The surface this nanobody covers is mostly helical, with an adjoining strand and loop residues, and it mixes hydrophobic side chains with charged ones. It belongs to excinuclease ABC subunit C from Pseudomonadota.

Target sequence: MWYVYFLKLSSGDIYVGSTNDLKRRFSLHRAGQVLSTKARLPVELKSYVAVETKEHARELEIYFKSGSGKAVALKRLVRTSKPAE

Starting nanobody: QWQLVESGGGLVQAGGSLRLSCTASGFSVSKVGMGWYRQTAGNEREWVAFIFTFGFALYADSVKGRFTISRDNAKNTVYLQMNSLKPEDTAVYYCAANEIVGRRLKEYWGQGTPVTVSS

Predicted structure:
Amino acid sequence: MWYVYFLKLSSGDIYVGSTNDLKRRFSLHRAGQVLSTKARLPVELKSYVAVETKEHARELEIYFKSGSGKAVALKRLVRTSKPAE
Amino acid sequence: QWQLVESGGGLVQAGGSLRLSCTASGFSVSKVGMGWYRQTAGNEREWVAFIFTFGFALYADSVKGRFTISRDNAKNTVYLQMNSLKPEDTAVYYCAANEIVGRRLKEYWGQGTPVTVSS
């Protein structure tokens, strides 16, 4: 199972990432071990989308990182999805 | 060369239905994400619906439950079925295709098809 996840950064920006182990990856973000988010701690896991394959997760991640896709995610996914734990 | 041609727009009374078509050339609609957007004069283009290659679809809140995006791979066409139309749905509707190039997304757009919903 693959996850495309959305973090709210201390800046207020939304970070988009993907992983096959969301619990472990989120722990790395919180501990300041991920370069791309280290400078903008604390972070909050707002939502995620679970998909079966890495290729599907890559498609979602690329889309939601784009300007158009990020706007969609903010309206539809950040407000309505729960973290998997 | 990737091209998208929208059709099916027109004048319809409130409560009516239309089906928009977006026919692609130069690529297969089954291999890219596809979306519908709309624009009224003087405003930014607004997202309506999107469908990923694996069939996952998302809708704007304003159209959820009334509009359905679908794909017909044999005709290389994406549809937007619009039911229970409202005057607020009046806009020029655009089809978009998303090519993944490395880690970036390149967007391709049709020329648009106008929809007018009269009260």

All structures and binding outcomes here are computed, not measured. Residues are numbered sequentially along each chain, not by an antibody scheme. Each candidate makes one change to the parent sequence, meaning the best binder design so far.

Q: Would you keep the F52R candidate, altered in CDR2, or drop it?

A: Drop it; predicted binding suffers badly. Binder F52 rests against target E59, L60, Y63 and F64, whereas the arginine version cannot be placed reliably on the target. A positive charge probably suits this largely hydrophobic patch poorly, despite the nearby glutamate.

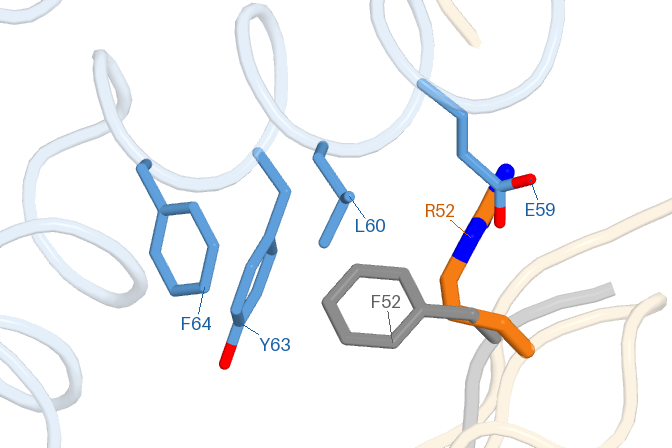
F52R laid onto the parent's pose, with the old side chain gray, the new one orange and target E59, L60, Y63 and F64 blue. Only one of the repeated predictions is pictured each time, with dashes for its possible hydrogen bonds; only those that persist from model to model count as bonds in the text.

Q: Does F50N, in CDR2, reduce the binder's affinity for the target?

A: No, it raises predicted affinity, and the change is carried forward. The phenylalanine packs against target Y63, while the smaller, polar asparagine hydrogen-bonds to it. Elsewhere, binder L58 gains contact with target L77 and binder N98 with target Y63, while binder F52 loses target F64 and binder L105 loses target I62. Both the bond and this resettling may contribute.

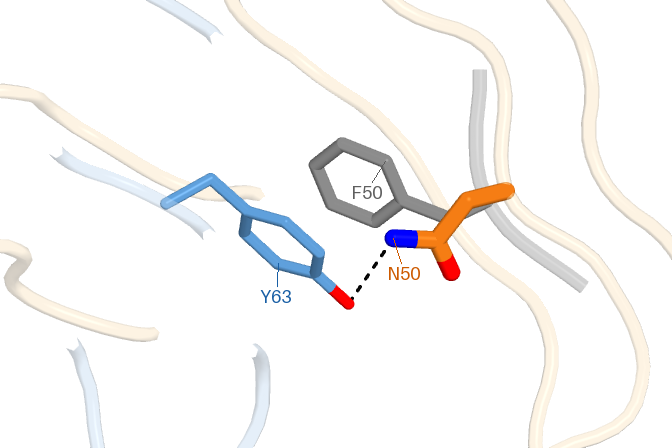
F50N with target Y63.

Q: What is your best estimate: does L105D, in CDR3, strengthen, weaken or preserve binding?

A: It weakens it greatly, by this estimate. The leucine lies against target Y63 and S66; with aspartate, no dependable complex emerges. Partly burying a carboxylate there is probably costly.

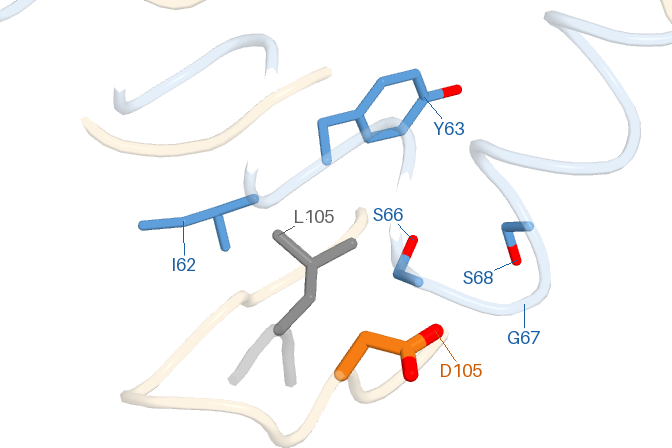
L105D with target I62, Y63, S66, G67 and S68.

Q: Is the E107Q candidate predicted to bind more strongly?

A: No, it appears comparable, so the glutamate stays. Both side chains hydrogen-bond from CDR3 to target S68, suggesting that this contact does not need a charge.

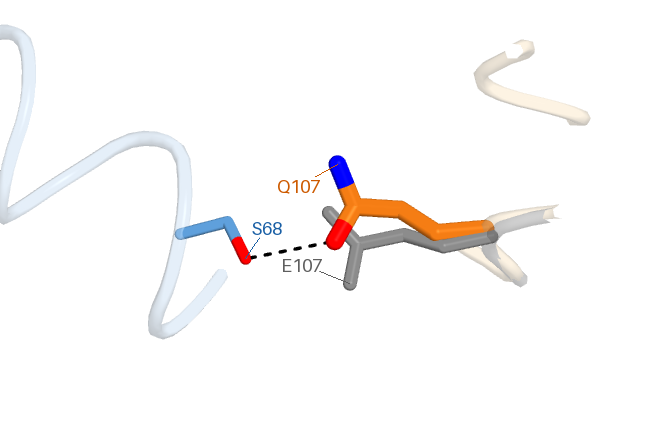
E107Q with target S68.

Q: Does the F52I candidate show enhanced affinity over the parent sequence?

A: No, predicted affinity is sharply diminished. The parent's ring covers target E59, L60 and Y63, and with isoleucine the binder's placement becomes uncertain. Since arginine also fares badly, the position seems to need the ring's broad, flat shape as well as its hydrophobicity.

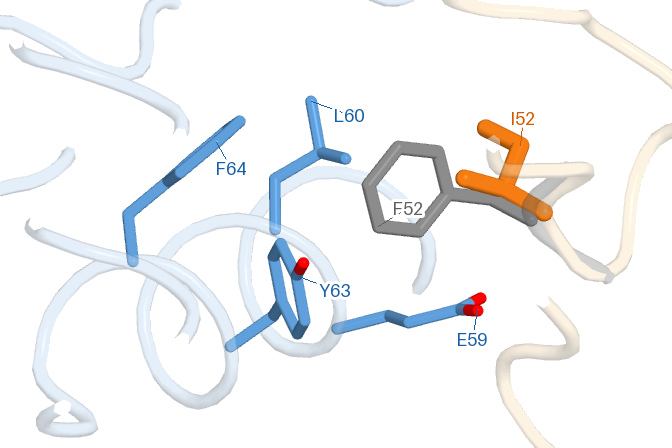
F52I laid onto the parent's pose, with target E59, L60, Y63 and F64.

Q: Would you keep the F56M candidate or drop it?

A: Either way; predicted binding hardly shifts, and the parent sequence stays. Methionine touches target V49 and L60 just as phenylalanine does, so a flexible hydrophobic chain apparently serves at this CDR2 position.

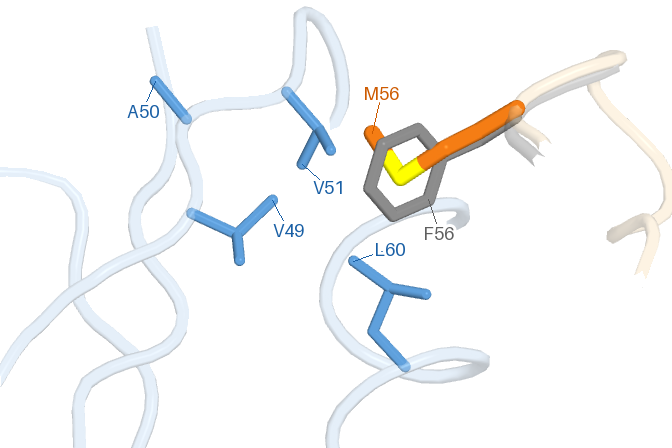
F56M with target V49, A50, V51 and L60.

Q: Does L105I reduce the binder's affinity?

A: No, it raises computed affinity, and this candidate becomes the parent sequence. Isoleucine keeps leucine's contacts with target Y63 and S66 and adds target I62. Branching closer to the backbone may fit the end of this helix more snugly.

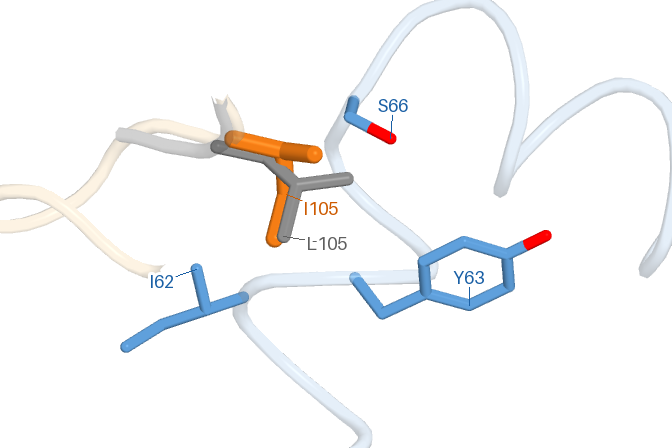
L105I with target I62, Y63 and S66.

Q: Could you estimate whether I105Y strengthens, weakens or preserves binding?

A: It weakens it greatly, by this prediction. Tyrosine still meets target Y63 and S66 but gives up I62. Its ring is perhaps too bulky to settle where isoleucine does.

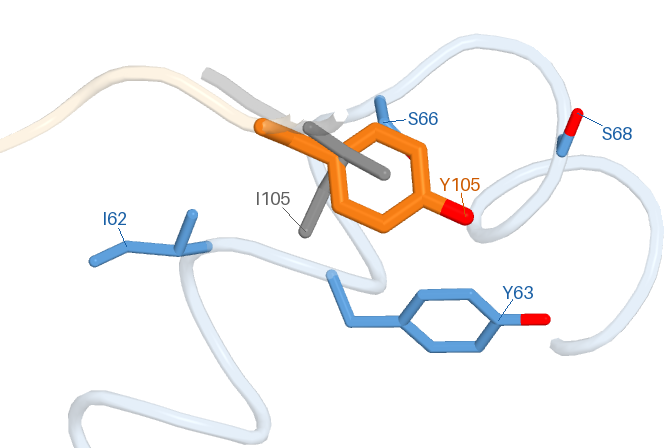
I105Y with target I62, Y63, S66 and S68.

Q: Is the G102S candidate, altered in CDR3, predicted to bind more strongly?

A: No, it looks about the same, and glycine is retained. The glycine backbone hydrogen-bonds to target R58, while serine makes no lasting contact with the target. That bond may therefore be worth little.

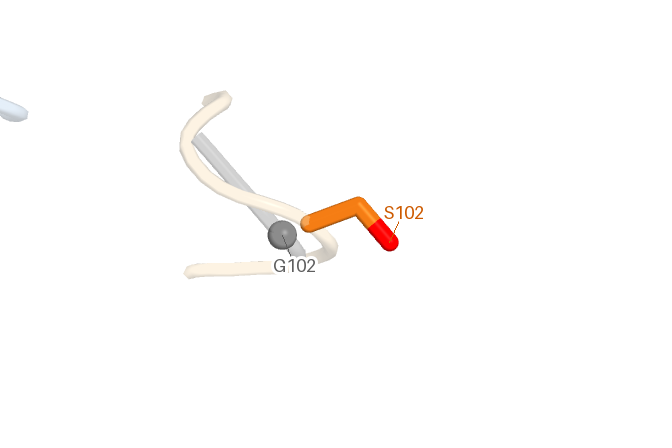
G102S, with no target residue near enough to draw.

Q: Does I105K enhance affinity over the parent sequence?

A: No, modelled affinity is diminished. Lysine keeps target Y63 and S66 and adds a hydrogen bond to target S68, and binder R103 no longer sits near the like-charged target R58. However, contact with target I62 disappears. That loss, with the cost of bringing a charge here, seems to outweigh the gains.

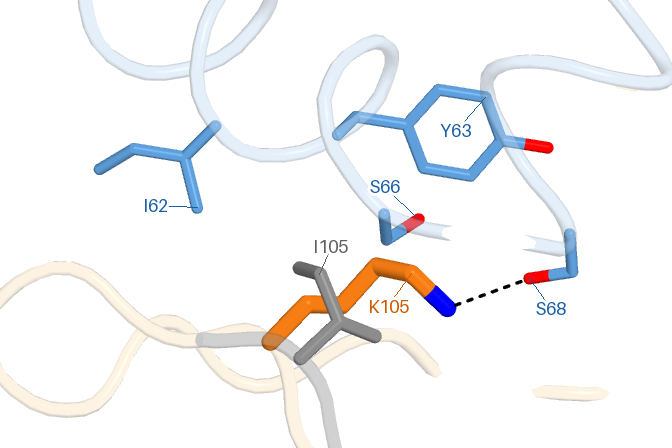
I105K with target I62, Y63, S66 and S68.

Q: Would you keep or drop the F54E candidate, altered in CDR2?

A: Drop it; expected binding suffers severely. The phenylalanine spans target V51 on the strand and H56, E59 and L60 on the helix. Glutamate yields no trustworthy bound arrangement, plausibly because it removes that packing and puts a negative charge near target E59.

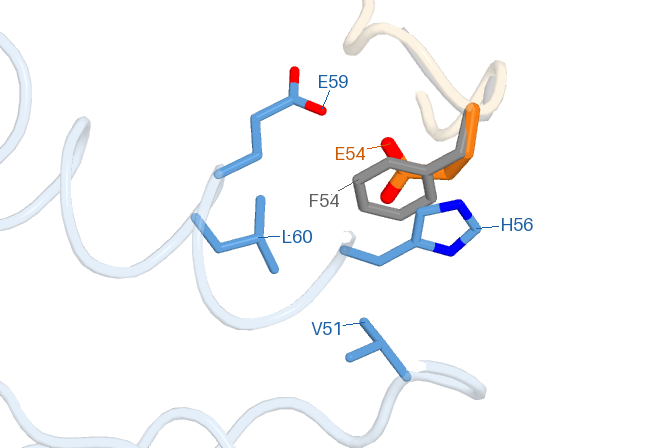
F54E laid onto the parent's pose, with target V51, H56, E59 and L60.

Q: Does I105M reduce affinity for the target?

A: Yes, it reduces predicted affinity. Methionine touches target I62, Y63 and S66, as isoleucine does, so the contacts do not explain the drop. Its more flexible chain may cost more to hold still.

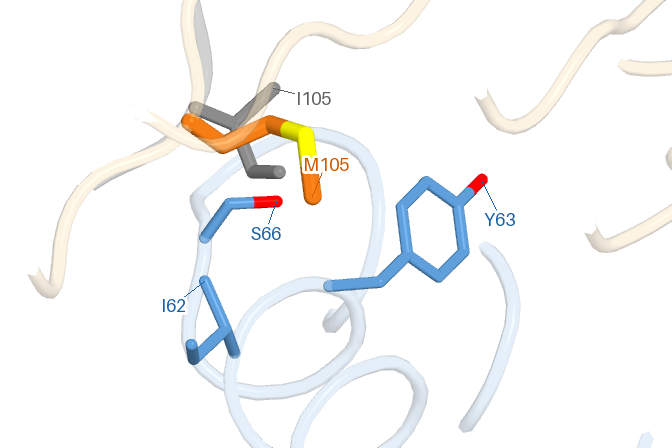
I105M with target I62, Y63 and S66.

Q: By your best estimate, does F54V strengthen, weaken or preserve binding?

A: It weakens it sharply, by this estimate. The ring's packing on target V51, H56, E59 and L60 gives way to a complex too uncertain to interpret. Valine is uncharged, so the problem it shares with glutamate is probably the missing aromatic surface.

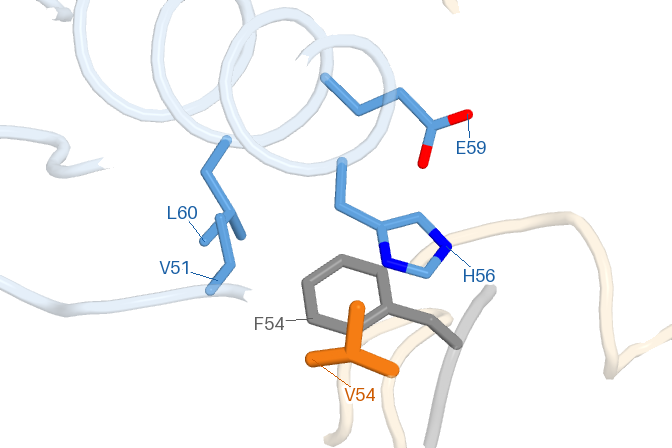
F54V with target V51, H56, E59 and L60.

Q: Is the Y59F candidate, altered in CDR2, predicted to bind more strongly?

A: Yes, it appears to, and the change joins the parent sequence. Both residues hydrogen-bond to target R76 through the backbone, so the local contact does not explain why removing the hydroxyl helps. Binder N50 now also packs against target Y63, which may reflect a small adjustment across the interface.

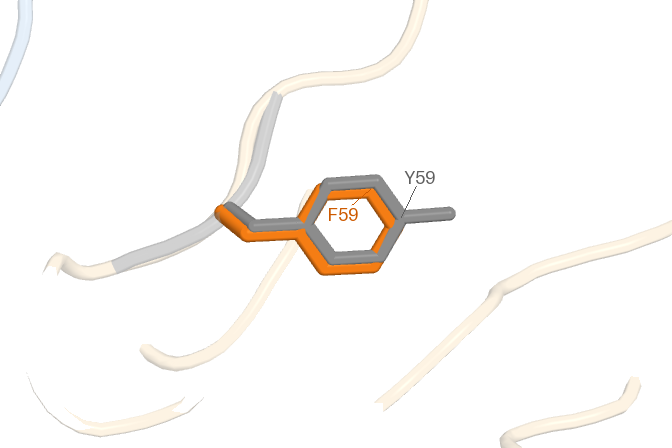
Y59F, with no target residue near enough to draw.

Q: Does the I100L candidate show enhanced affinity over the parent sequence?

A: No, computed affinity is greatly diminished. This CDR3 isoleucine sits against target E59 and I62, and leucine leaves the binder without a convincing position on the target. The two are isomers, so the location of the branch probably matters, either for packing or for loop shape.

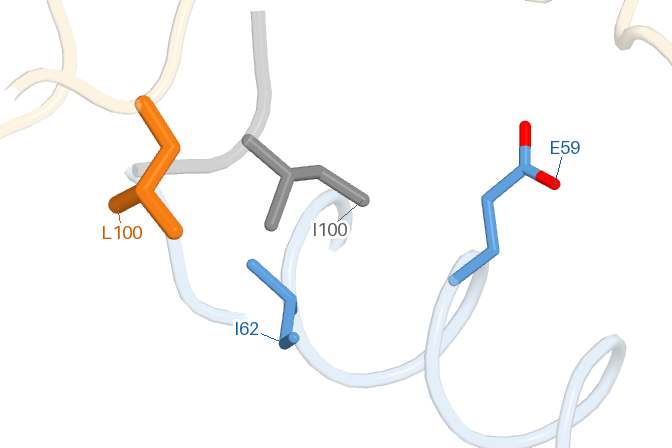
I100L laid onto the parent's pose, with target E59 and I62.

Q: Would you keep the I105V candidate or drop it?

A: Either way; predicted binding is about level, so isoleucine stays. Valine preserves the contacts with target I62, Y63 and S66. Both residues branch at the beta carbon, which seems to count for more here than length.

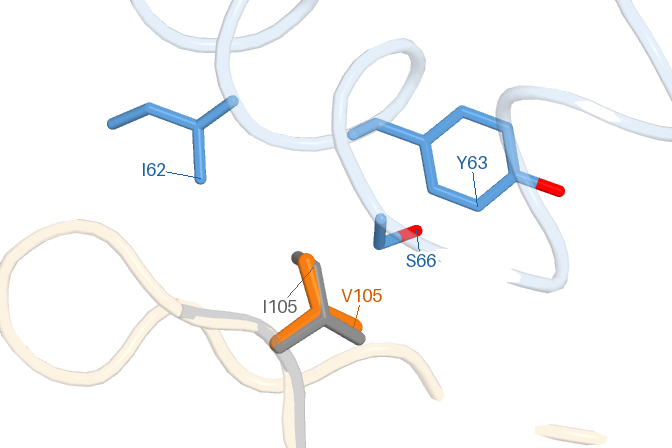
I105V with target I62, Y63 and S66.

The best design overall carries F50N, Y59F and L105I. It is predicted to bind far better than the starting nanobody, and its interface is modelled with confidence.

Final sequence: QWQLVESGGGLVQAGGSLRLSCTASGFSVSKVGMGWYRQTAGNEREWVANIFTFGFALFADSVKGRFTISRDNAKNTVYLQMNSLKPEDTAVYYCAANEIVGRRIKEYWGQGTPVTVSS

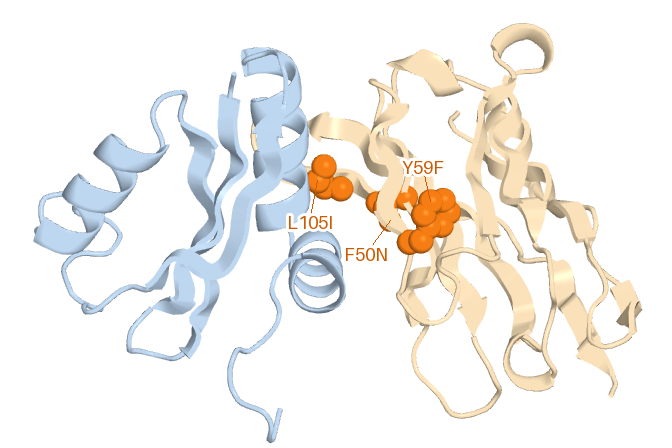
The whole final complex, with the target pale blue, the binder pale orange and the side chains that differ from the start as orange spheres.

The predictions favor a binder that fits closely against the target helix bearing E59, L60, I62 and Y63. On the binder, that means phenylalanines at 52 and 54, isoleucine at 100, and a beta-branched hydrophobic residue, isoleucine or valine, at 105. They also prefer asparagine to phenylalanine at binder position 50, where it hydrogen-bonds to target Y63, and phenylalanine to tyrosine at binder position 59.

The binder has more latitude at 56, 102 and 107, which accept methionine, serine and glutamine respectively. In the final model, binder T53 also hydrogen-bonds to target E59, binder W47 rests on target V72 and R76, and binder D61 forms a salt bridge with target R79, though no candidate tests these positions.

The predictions argue against charged or smaller aliphatic replacements for the binder's rings at 52 and 54, and against charged, aromatic or long flexible side chains at 105. Shape deserves as much care as hydrophobicity, since even leucine is a poorer choice than isoleucine at both 100 and 105.